A binder for this site on the bleomycin resistance protein had to complement two kinds of surface: β-strands bearing aromatic and polar side chains, and adjoining loops that mixed hydrophobic residues with histidines and acids. Rings offer broad faces for packing, but polar groups buried alongside them generally need new hydrogen-bond partners. All structures and outcomes described here were computed, and none was measured in an experiment.

The target sequence was: MERAYPILRIDDYEEAKSYYIEFLGFKIDFEWRHAEDFPVYMGVSRGGLALHLSEHLGEPAGRPGAVQLQVENVLDIYEELKSKKSDMTEELIEQAWGSTELKLKDPFENQLTFTSSTPK

The starting design was a minibinder of 89 residues: NEEEKIIKEAKKIIEAAEETLKEIKEFIEEIEDEFADNPKFNIMKHAFEESEYYARELLRTGNPDYFEYFIKYFQSLLVLWEEMKKEHQ

Co-folded model of the target and the binder:
């Protein structure tokens, strides 16, 4: 089965770990730097979700990324994140076409939309 | 002058690397279907993309920092390429 890995630009390794690993519950599958003072490139996953996170040297990266992340039950995601951050203002949104979404923005302005399909 | 001389030497080195970069690009395209989930492959592909980016930025701007970045990523790319060739076999 072929898989694509969305690549999201990040500006800070520790901040990215705090958000993606500690808050969103992803795991680090690999990380790489050419040298200690060079940007990190890392692969992160949670269940069937997989992303790569990339710091970049030089001028700030272009536009922030956006990804849609399909999960089995976005309510479970919402409850998990709300329990970790009780002042979270993002809400579940039910769409007319039968999906429920949770839209989040990471510290680097990347948009992550968790979705689950309505069961038949 | 001295800045022009440095950029001219950097350009020669980048031009000498172009054939190798083309060969690596062809290798990446050849093995991507098999190795798309392999961490080392994805790191090699990243190092390739950064090498090309910094080479272009040096040529566009003349800023010698981009040549330093190119050299660092290109060195890593060569190591990763050799390692991936062994795994592909």
């Amino acid at each position: 089965m072929e898989r694509a890995y969305p690549i999201l630009r990040i500006d800070d390794y520790e901040e990215a770990k705090s958000y993606y690993i500690e808050f969103l519950g992803f795991k680090i599958d690999f990380e790489w730097r050419h040298a200690e003072d060079f940007p990190v490139y890392m692969g992160v996953s949670r269940g069937g979700l997989a992303l790569h996170l990339s710091e970049h040297l030089g001028e700030p990266a272009g536009r922030p990324g956006a990804v849609q992340l399909q999960v089995e039950n976005v309510l479970d995601i919402y409850e998990e994140l709300k329990s970790k951050k009780s002042d979270m203002t993002e809400e579940l949104i039910e769409q007319a076409w039968g999906s429920t979404e949770l839209k989040l923005k990471d510290p680097f302005e990347n948009q992550l939309t968790f979705t689950s399909s309505t069961p038949k | 002058n001295e800045e022009e001389k440095i950029i001219k030497e950097a350009k020669k080195i980048i031009e000498a690397a172009e054939e190798t970069l083309k060969e690596i690009k062809e290798f990446i395209e050849e093995i991507e279907d098999e190795f798309a989930d392999n961490p080392k492959f994805n790191i090699m592909k990243h190092a390739f993309e950064e090498s090309e980016y910094y080479a272009r930025e040096l040529l566009r701007t003349g800023n010698p920092d981009y040549f330093e970045y190119f050299i660092k990523y290109f060195q890593s790319l060569l190591v990763l390429w050799e390692e991936m060739k062994k795994e592909h076999q």

In the starting model, the binder's second helix laid P39, N42, I43 and H46 on the target's strands, while E50, Y53 and Y54 met the target loop at H56 and L57. The third helix, through Y69, K72, Y73 and S76, covered target W32, H34, F38 and L57. Each mutant was made from, and compared with, the best design up to that point, called the parent.

The mutations N42H and E50M, both in the second helix, were together predicted to be neutral. Histidine 42 kept the asparagine's contact with target H52 and also reached target Y5, while methionine 50 replaced a hydrogen bond to target H56 with packing. The effects may have been small or may have cancelled, and the starting design remained the parent.

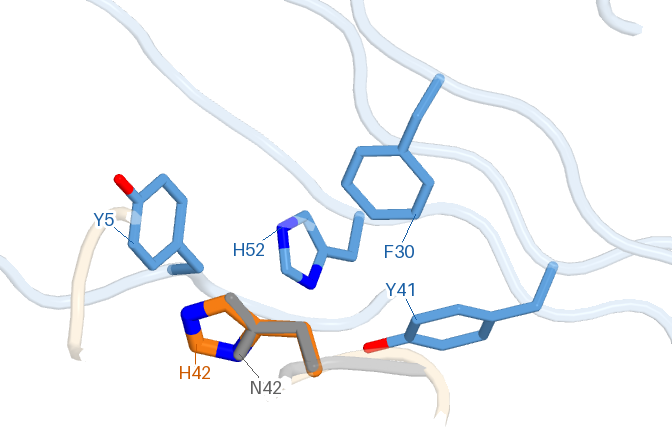
N42H is shown with the old side chain in gray, the new one in orange, and target Y5, F30, Y41 and H52 in blue. Here and below, any dashes link polar atoms that lie close in one sampled model; the text counts only contacts that most of the models share.

Y53T with Y73A gave a poorer predicted binder. In the parent, Y53 rested on target H56, and Y73 lay against target W32 and F38. The mutant could not be placed reliably, so its contacts were unknown, but removing two rings plausibly left those target residues less well covered.

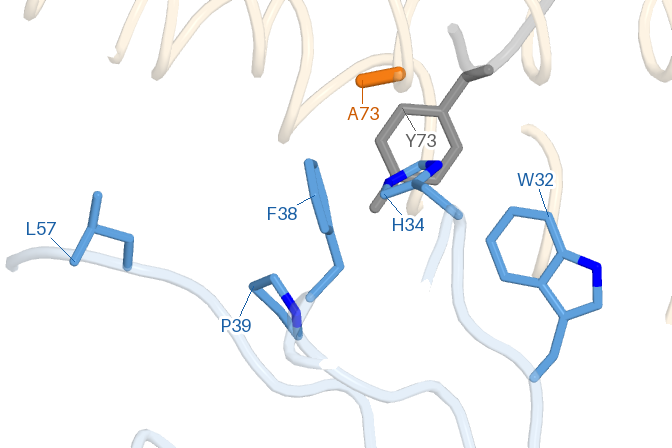
Y73A is shown among target W32, H34, F38, P39 and L57.

The mutant carrying H46L and E50K ranked far lower, and no dependable binding mode emerged. Binder H46 had packed against target W32 and Y41, and binder E50 had hydrogen-bonded to target H56. Leucine lacks the flat, polar ring of histidine, and lysine cannot accept a hydrogen bond as glutamate does, so either change could have been responsible.

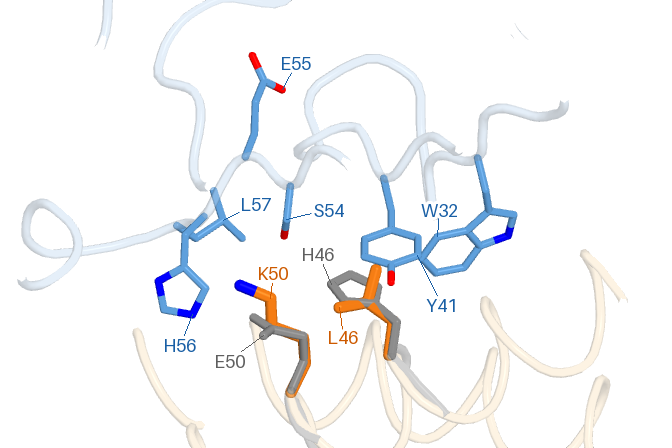
H46L and E50K are overlaid on the parent's pose near target W32, Y41, S54 and H56.

E9I, E50M and Y53L were jointly predicted to be beneficial. Position 9, in the first helix, made no stable target contact in either form. Methionine 50 again exchanged the hydrogen bond to target H56 for packing, and leucine 53 met target P60 where the tyrosine had met H56. Binder E57 also settled on P60, and binder Y66 gained a hydrogen bond to the backbone of target E59. Broader coverage of this loop was a likely reason, although no mutation was isolated. All three were carried forward.

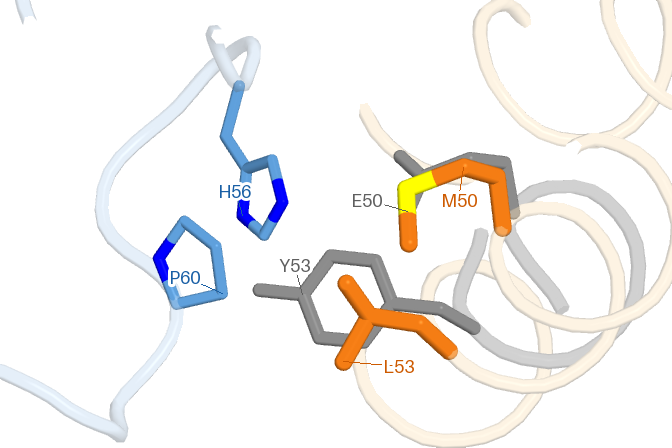
Y53L and E50M appear beside target H56 and P60.

On this new parent, H46I with Y69E was expected to hurt severely. The histidine had touched target W32 and Y41, and the tyrosine target L57, but the mutant's position was too uncertain to assign contacts. A branched aliphatic group may have fitted the target's rings poorly, and a carboxylate is an unfavorable partner for leucine.

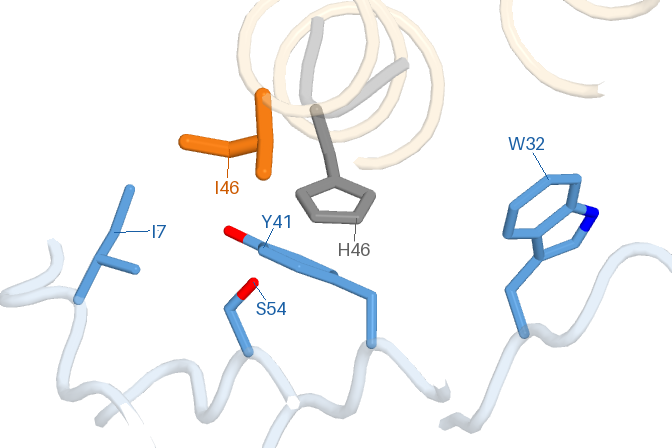
H46I is drawn with target I7, W32, Y41 and S54.

Combining D37S, H46Q and Y69F lowered the ranking. In the binder's loop, serine 37 lost the aspartate's hydrogen bond to target Y5. Glutamine 46 stayed on target Y41 but left W32 and bonded to S54, while phenylalanine 69 kept target L57 and added G58. The binder shifted, and its Y54 and Y66 lost, respectively, packing on target L57 and the bond to target E59. The new contacts apparently did not compensate.

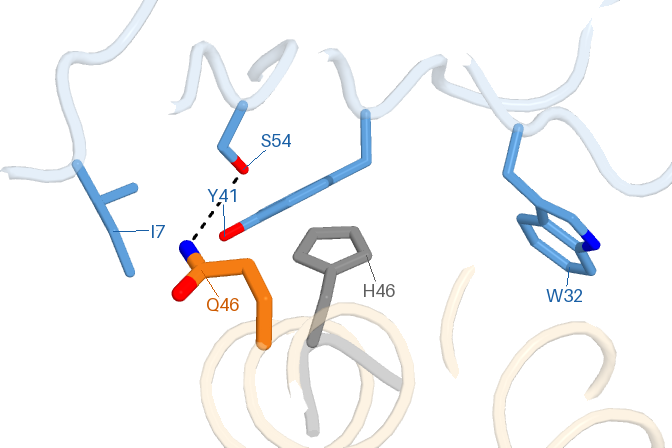
H46Q is seen against target I7, W32, Y41 and S54.

A much poorer predicted binder resulted from D37G, Y54L and Y69F, with no trustworthy placement on the target. The mutations removed the groups that had hydrogen-bonded to target Y5, from position 37, and to the backbone of target L57, from position 54. Phenylalanine 69 preserved the ring that had lain on L57, which made the other changes more obvious suspects without clearing it.

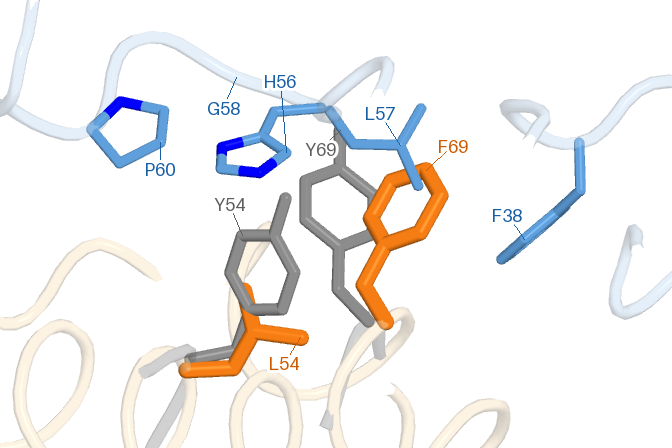
Y69F and Y54L are superimposed on the parent's pose beside target F38, H56, L57, G58 and P60.

N38M with N42H produced a better predicted binder. Loop residue 38 had no persistent target contact before or after, whereas histidine 42 added target Y5 to the existing contact with target H52. Contact between rings was a plausible benefit, but N42H had earlier been part of a neutral pair, so the gain may have depended on methionine 38 or on the changed background. Both mutations entered the parent.

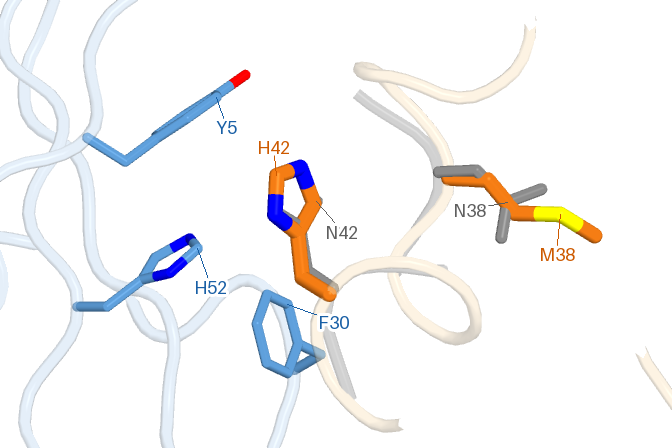
N42H and N38M are shown with target Y5, F30 and H52.

The reversions M38N, M50E and L53Y were predicted to be deleterious. Residue 38 stayed clear of the target, glutamate 50 recovered its hydrogen bond to target H56, and tyrosine 53 returned from target P60 to H56. Binder Y54 also bonded to H56, but binder E57 and Y66 released target P60 and E59. This suggested that contacts spread along the loop were worth more than hydrogen bonds concentrated on one histidine.

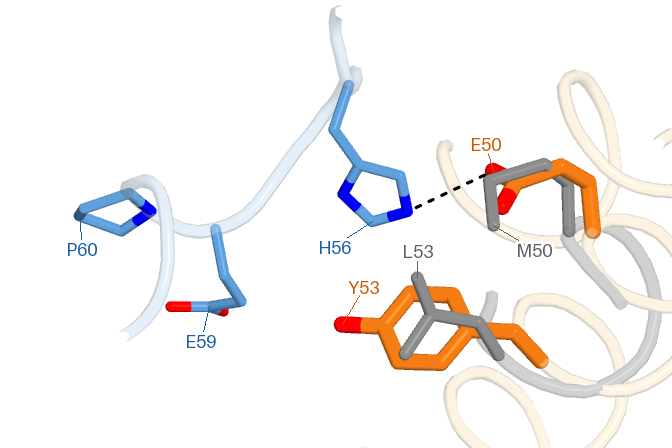
L53Y and M50E appear with target H56, E59 and P60.

With H42Q and M50Q, the design ranked far below the parent. Glutamine 42 retained the histidine's partners, target Y5 and H52, hydrogen-bonded to both and also reached target F30. Glutamine 50, however, only grazed target H56, on which methionine had packed. Lost nonpolar contact, or the cost of removing water from two amides, may have outweighed the added bonds.

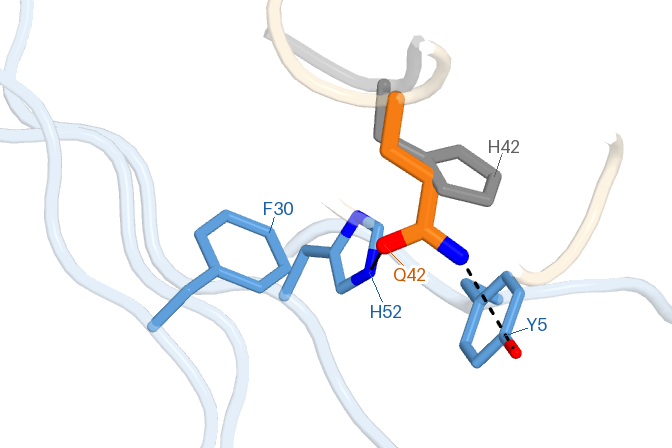
H42Q is drawn beside target Y5, F30 and H52.

H46S and Y54V were predicted to be strongly deleterious as a pair. Serine 46 still touched target Y41 and bonded to target S54, but no longer reached target W32. Valine 54 lost both the packing and the backbone hydrogen bond at target L57. The binder moved, separating its H42 from target Y5 and its K72 from target H34, perhaps because the smaller side chains no longer held the second helix in register.

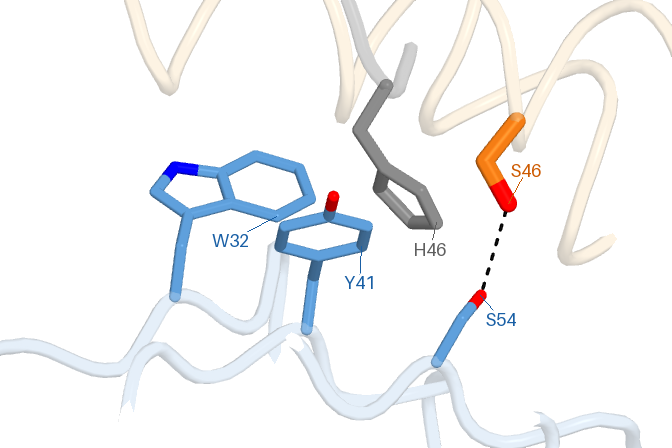
H46S is shown near target W32, Y41 and S54.

The K11E and P39F mutant ranked higher. Position 11, in the first helix, had no lasting target contact either way. At the start of the second helix, phenylalanine 39 covered target D29 as well as F30, the proline's partner. Binder I43 gained target Y41, and binder H46 traded packing on target W32 for hydrogen bonds to target H34 and S54, while binder K72 left H34. Replacing proline may have seated the helix better, although the charge reversal could also have contributed. Both mutations were kept.

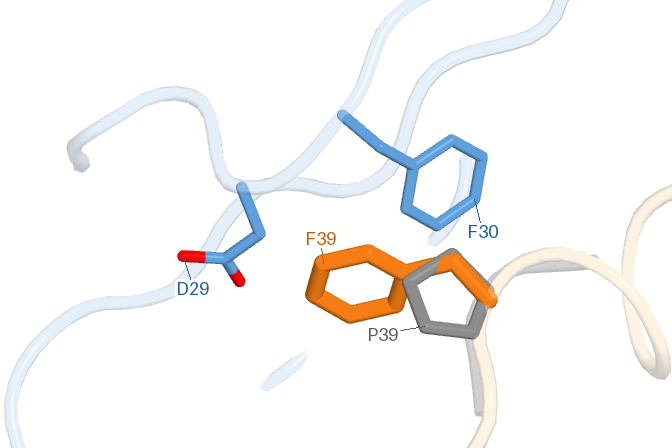
P39F is seen with target D29 and F30.

Y54H with Y66W left the ranking essentially unchanged. Histidine 54 gave up the tyrosine's contacts with target L57 and P60 and merely brushed target E59. Tryptophan 66 packed against E59 instead of bonding to its backbone, and binder L53 lost target P60. The large indole may have offset these losses, but neither mutation was adopted.

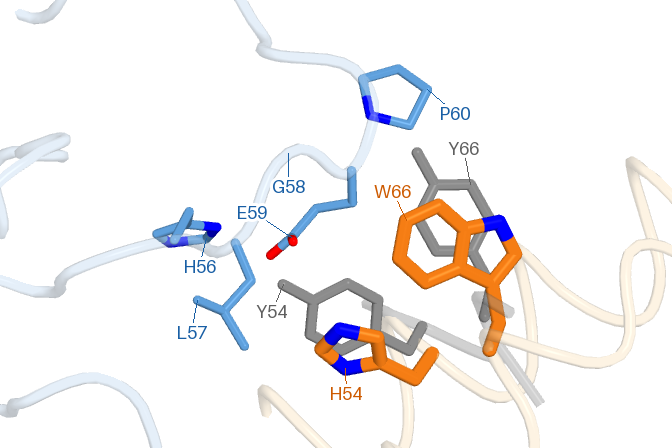
Y66W and Y54H are drawn along target H56, L57, G58, E59 and P60.

F39M and Y69V together were expected neither to help nor to hurt. Methionine 39 held target F30 but not D29, and valine 69 kept target L57 while adding F38. Binder E57 gained target A61 as binder I43 lost F30. Both mutated positions thus seemed able to pack without an aromatic ring. The parent was retained.

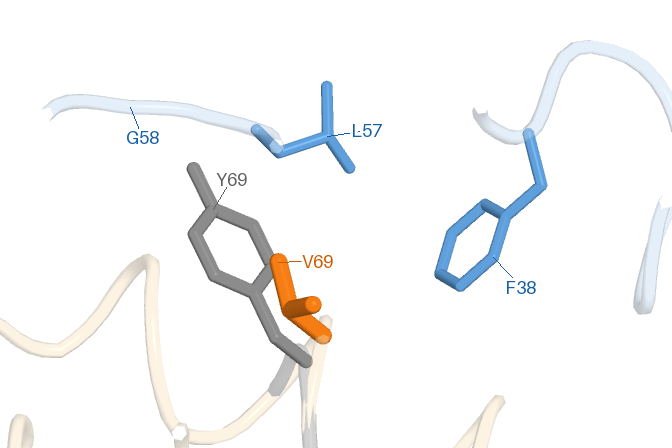
Y69V appears beside target F38, L57 and G58.

M50L, E57L and Y73V made a far poorer predicted binder, for which no convincing complex was obtained. The original side chains had rested on target H56, on target P60, and on target H34 and F38, respectively. All the replacements were hydrophobic, so hydrophobicity alone appeared insufficient, and the reach of methionine or the breadth of tyrosine may have mattered.

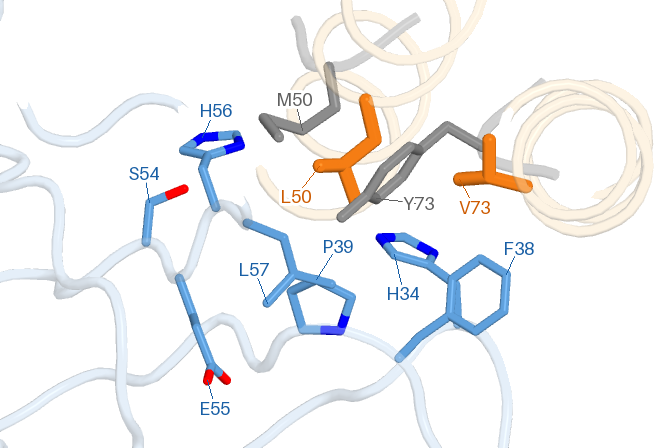
Y73V and M50L are shown with target residues including H34, F38 and H56.

The combination of F39R, Y66F and Y69V was predicted to be neutral. Arginine 39 lay on target F30, as phenylalanine had, and hydrogen-bonded to the backbone of target D29. Phenylalanine 66 touched target G58 in place of the bond to E59, and valine 69 again added target F38 to L57. The hydroxyl of binder Y66 therefore looked dispensable in this setting, and the parent stood.

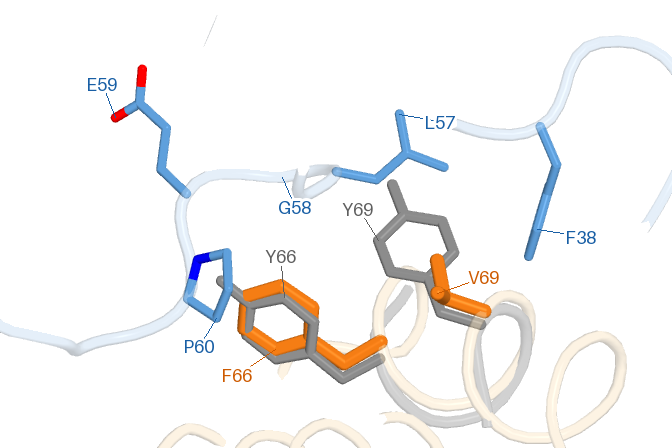
Y66F and Y69V are seen among target F38, L57, G58, E59 and P60.

A36V with H46W was expected to hurt greatly. Loop residue 36 lost a marginal contact with target Y5. Tryptophan 46 kept target Y41 and the hydrogen bond to target S54, but not the bond to target H34. Binder F39, Y54 and Y73 also lost packing on target D29, L57 and H34, respectively, which suggested that extra bulk at the center disturbed the surrounding fit.

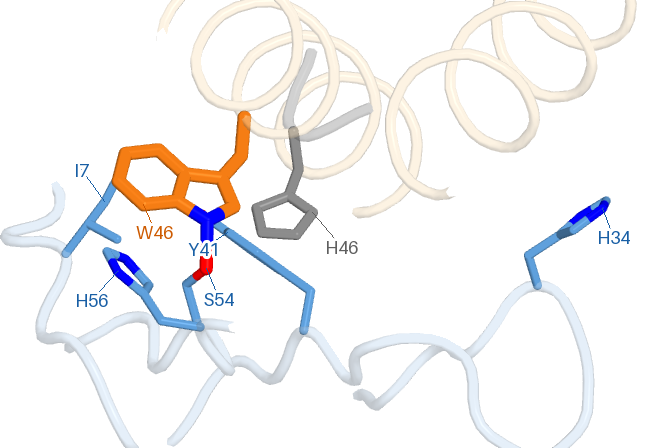
H46W is drawn among target I7, H34, Y41, S54 and H56.

The ranking fell steeply with A47K and Y66N, and the mutant's orientation was unresolved. Binder A47 had lightly touched target H34, so a long, charged lysine may have been hard to accommodate there. Asparagine 66, for its part, offered neither a ring nor the length with which tyrosine had reached the backbone of target E59.

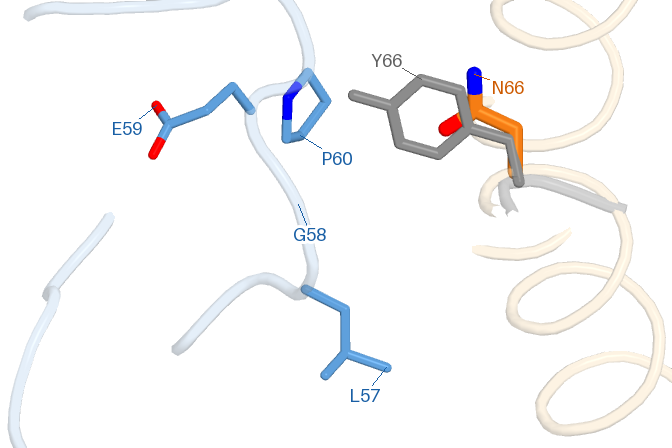
Y66N is overlaid on the parent's pose near target L57, G58, E59 and P60.

K72R, Y73W and L80K, all in the third helix, were predicted to be highly deleterious. In the parent, K72 lay on target F38, Y73 on target H34 and F38, and L80 at the fringe of target W32 and H34. No reliable arrangement was found for the mutant, so crowding by larger side chains and a misplaced charge remained only possible explanations.

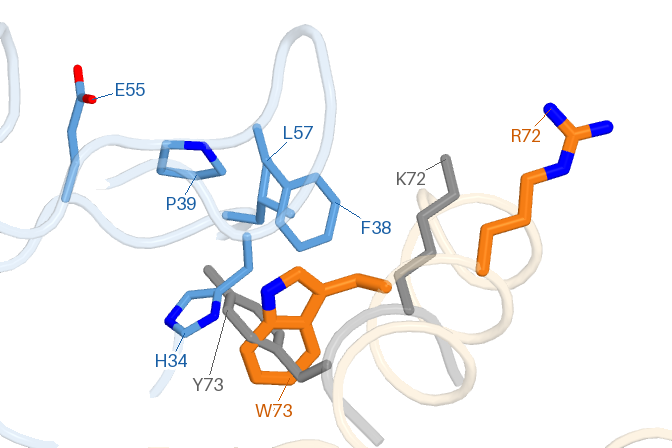
K72R and Y73W are superimposed on the parent's pose with target H34, F38, P39, E55 and L57.

The best design overall was therefore the parent established by K11E and P39F, which also carried E9I, N38M, N42H, E50M and Y53L. It ranked far higher than the starting design, and its interface was predicted with moderate confidence.

Its sequence was: NEEEKIIKIAEKIIEAAEETLKEIKEFIEEIEDEFADMFKFHIMKHAFEMSELYARELLRTGNPDYFEYFIKYFQSLLVLWEEMKKEHQ

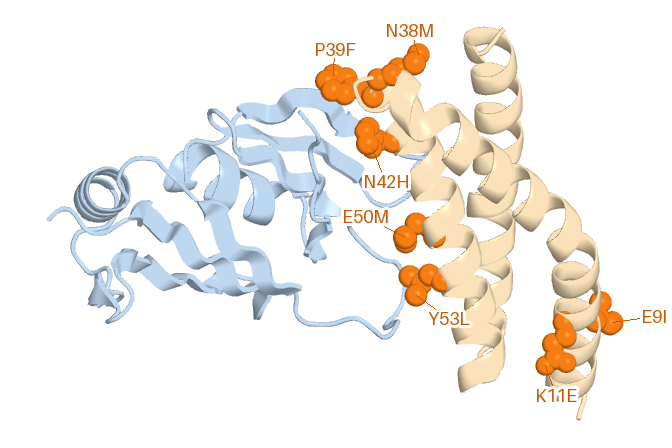
The final complex is shown with the target in pale blue, the binder in pale orange, and side chains that differ from the start as orange spheres.

Because mutations always came in groups, the preferences of single positions remained inferences. On the strands, the predictions favored a helix presenting F39 to target D29 and F30, H42 to target H52 and nearby Y5, and I43, which was never varied, to target F30, W32 and Y41. At the center they favored binder H46, a compact polar ring able to pack on target Y41 while bonding to target H34 and S54. Every mutant that replaced it, whether with an aliphatic, polar or larger aromatic residue, ranked lower. Along the target loop from H56 to P60, they favored nonpolar packing by binder M50 and L53, supported by Y54, E57, Y66 and Y69. Binder K72, Y73 and S76 completed the interface over target H34 and F38.

The predictions also tolerated, in the combinations tried, methionine or arginine at binder position 39, histidine at 54, another aromatic ring at 66 and valine at 69. They disfavored mutants that replaced binder H46, M50 or Y73, put an aliphatic residue at 54, or introduced charge at 47, 69 or 80. Additional hydrogen bonds were no assurance of better predicted binding, which more often accompanied side chains that let the binder cover the strands and loops together.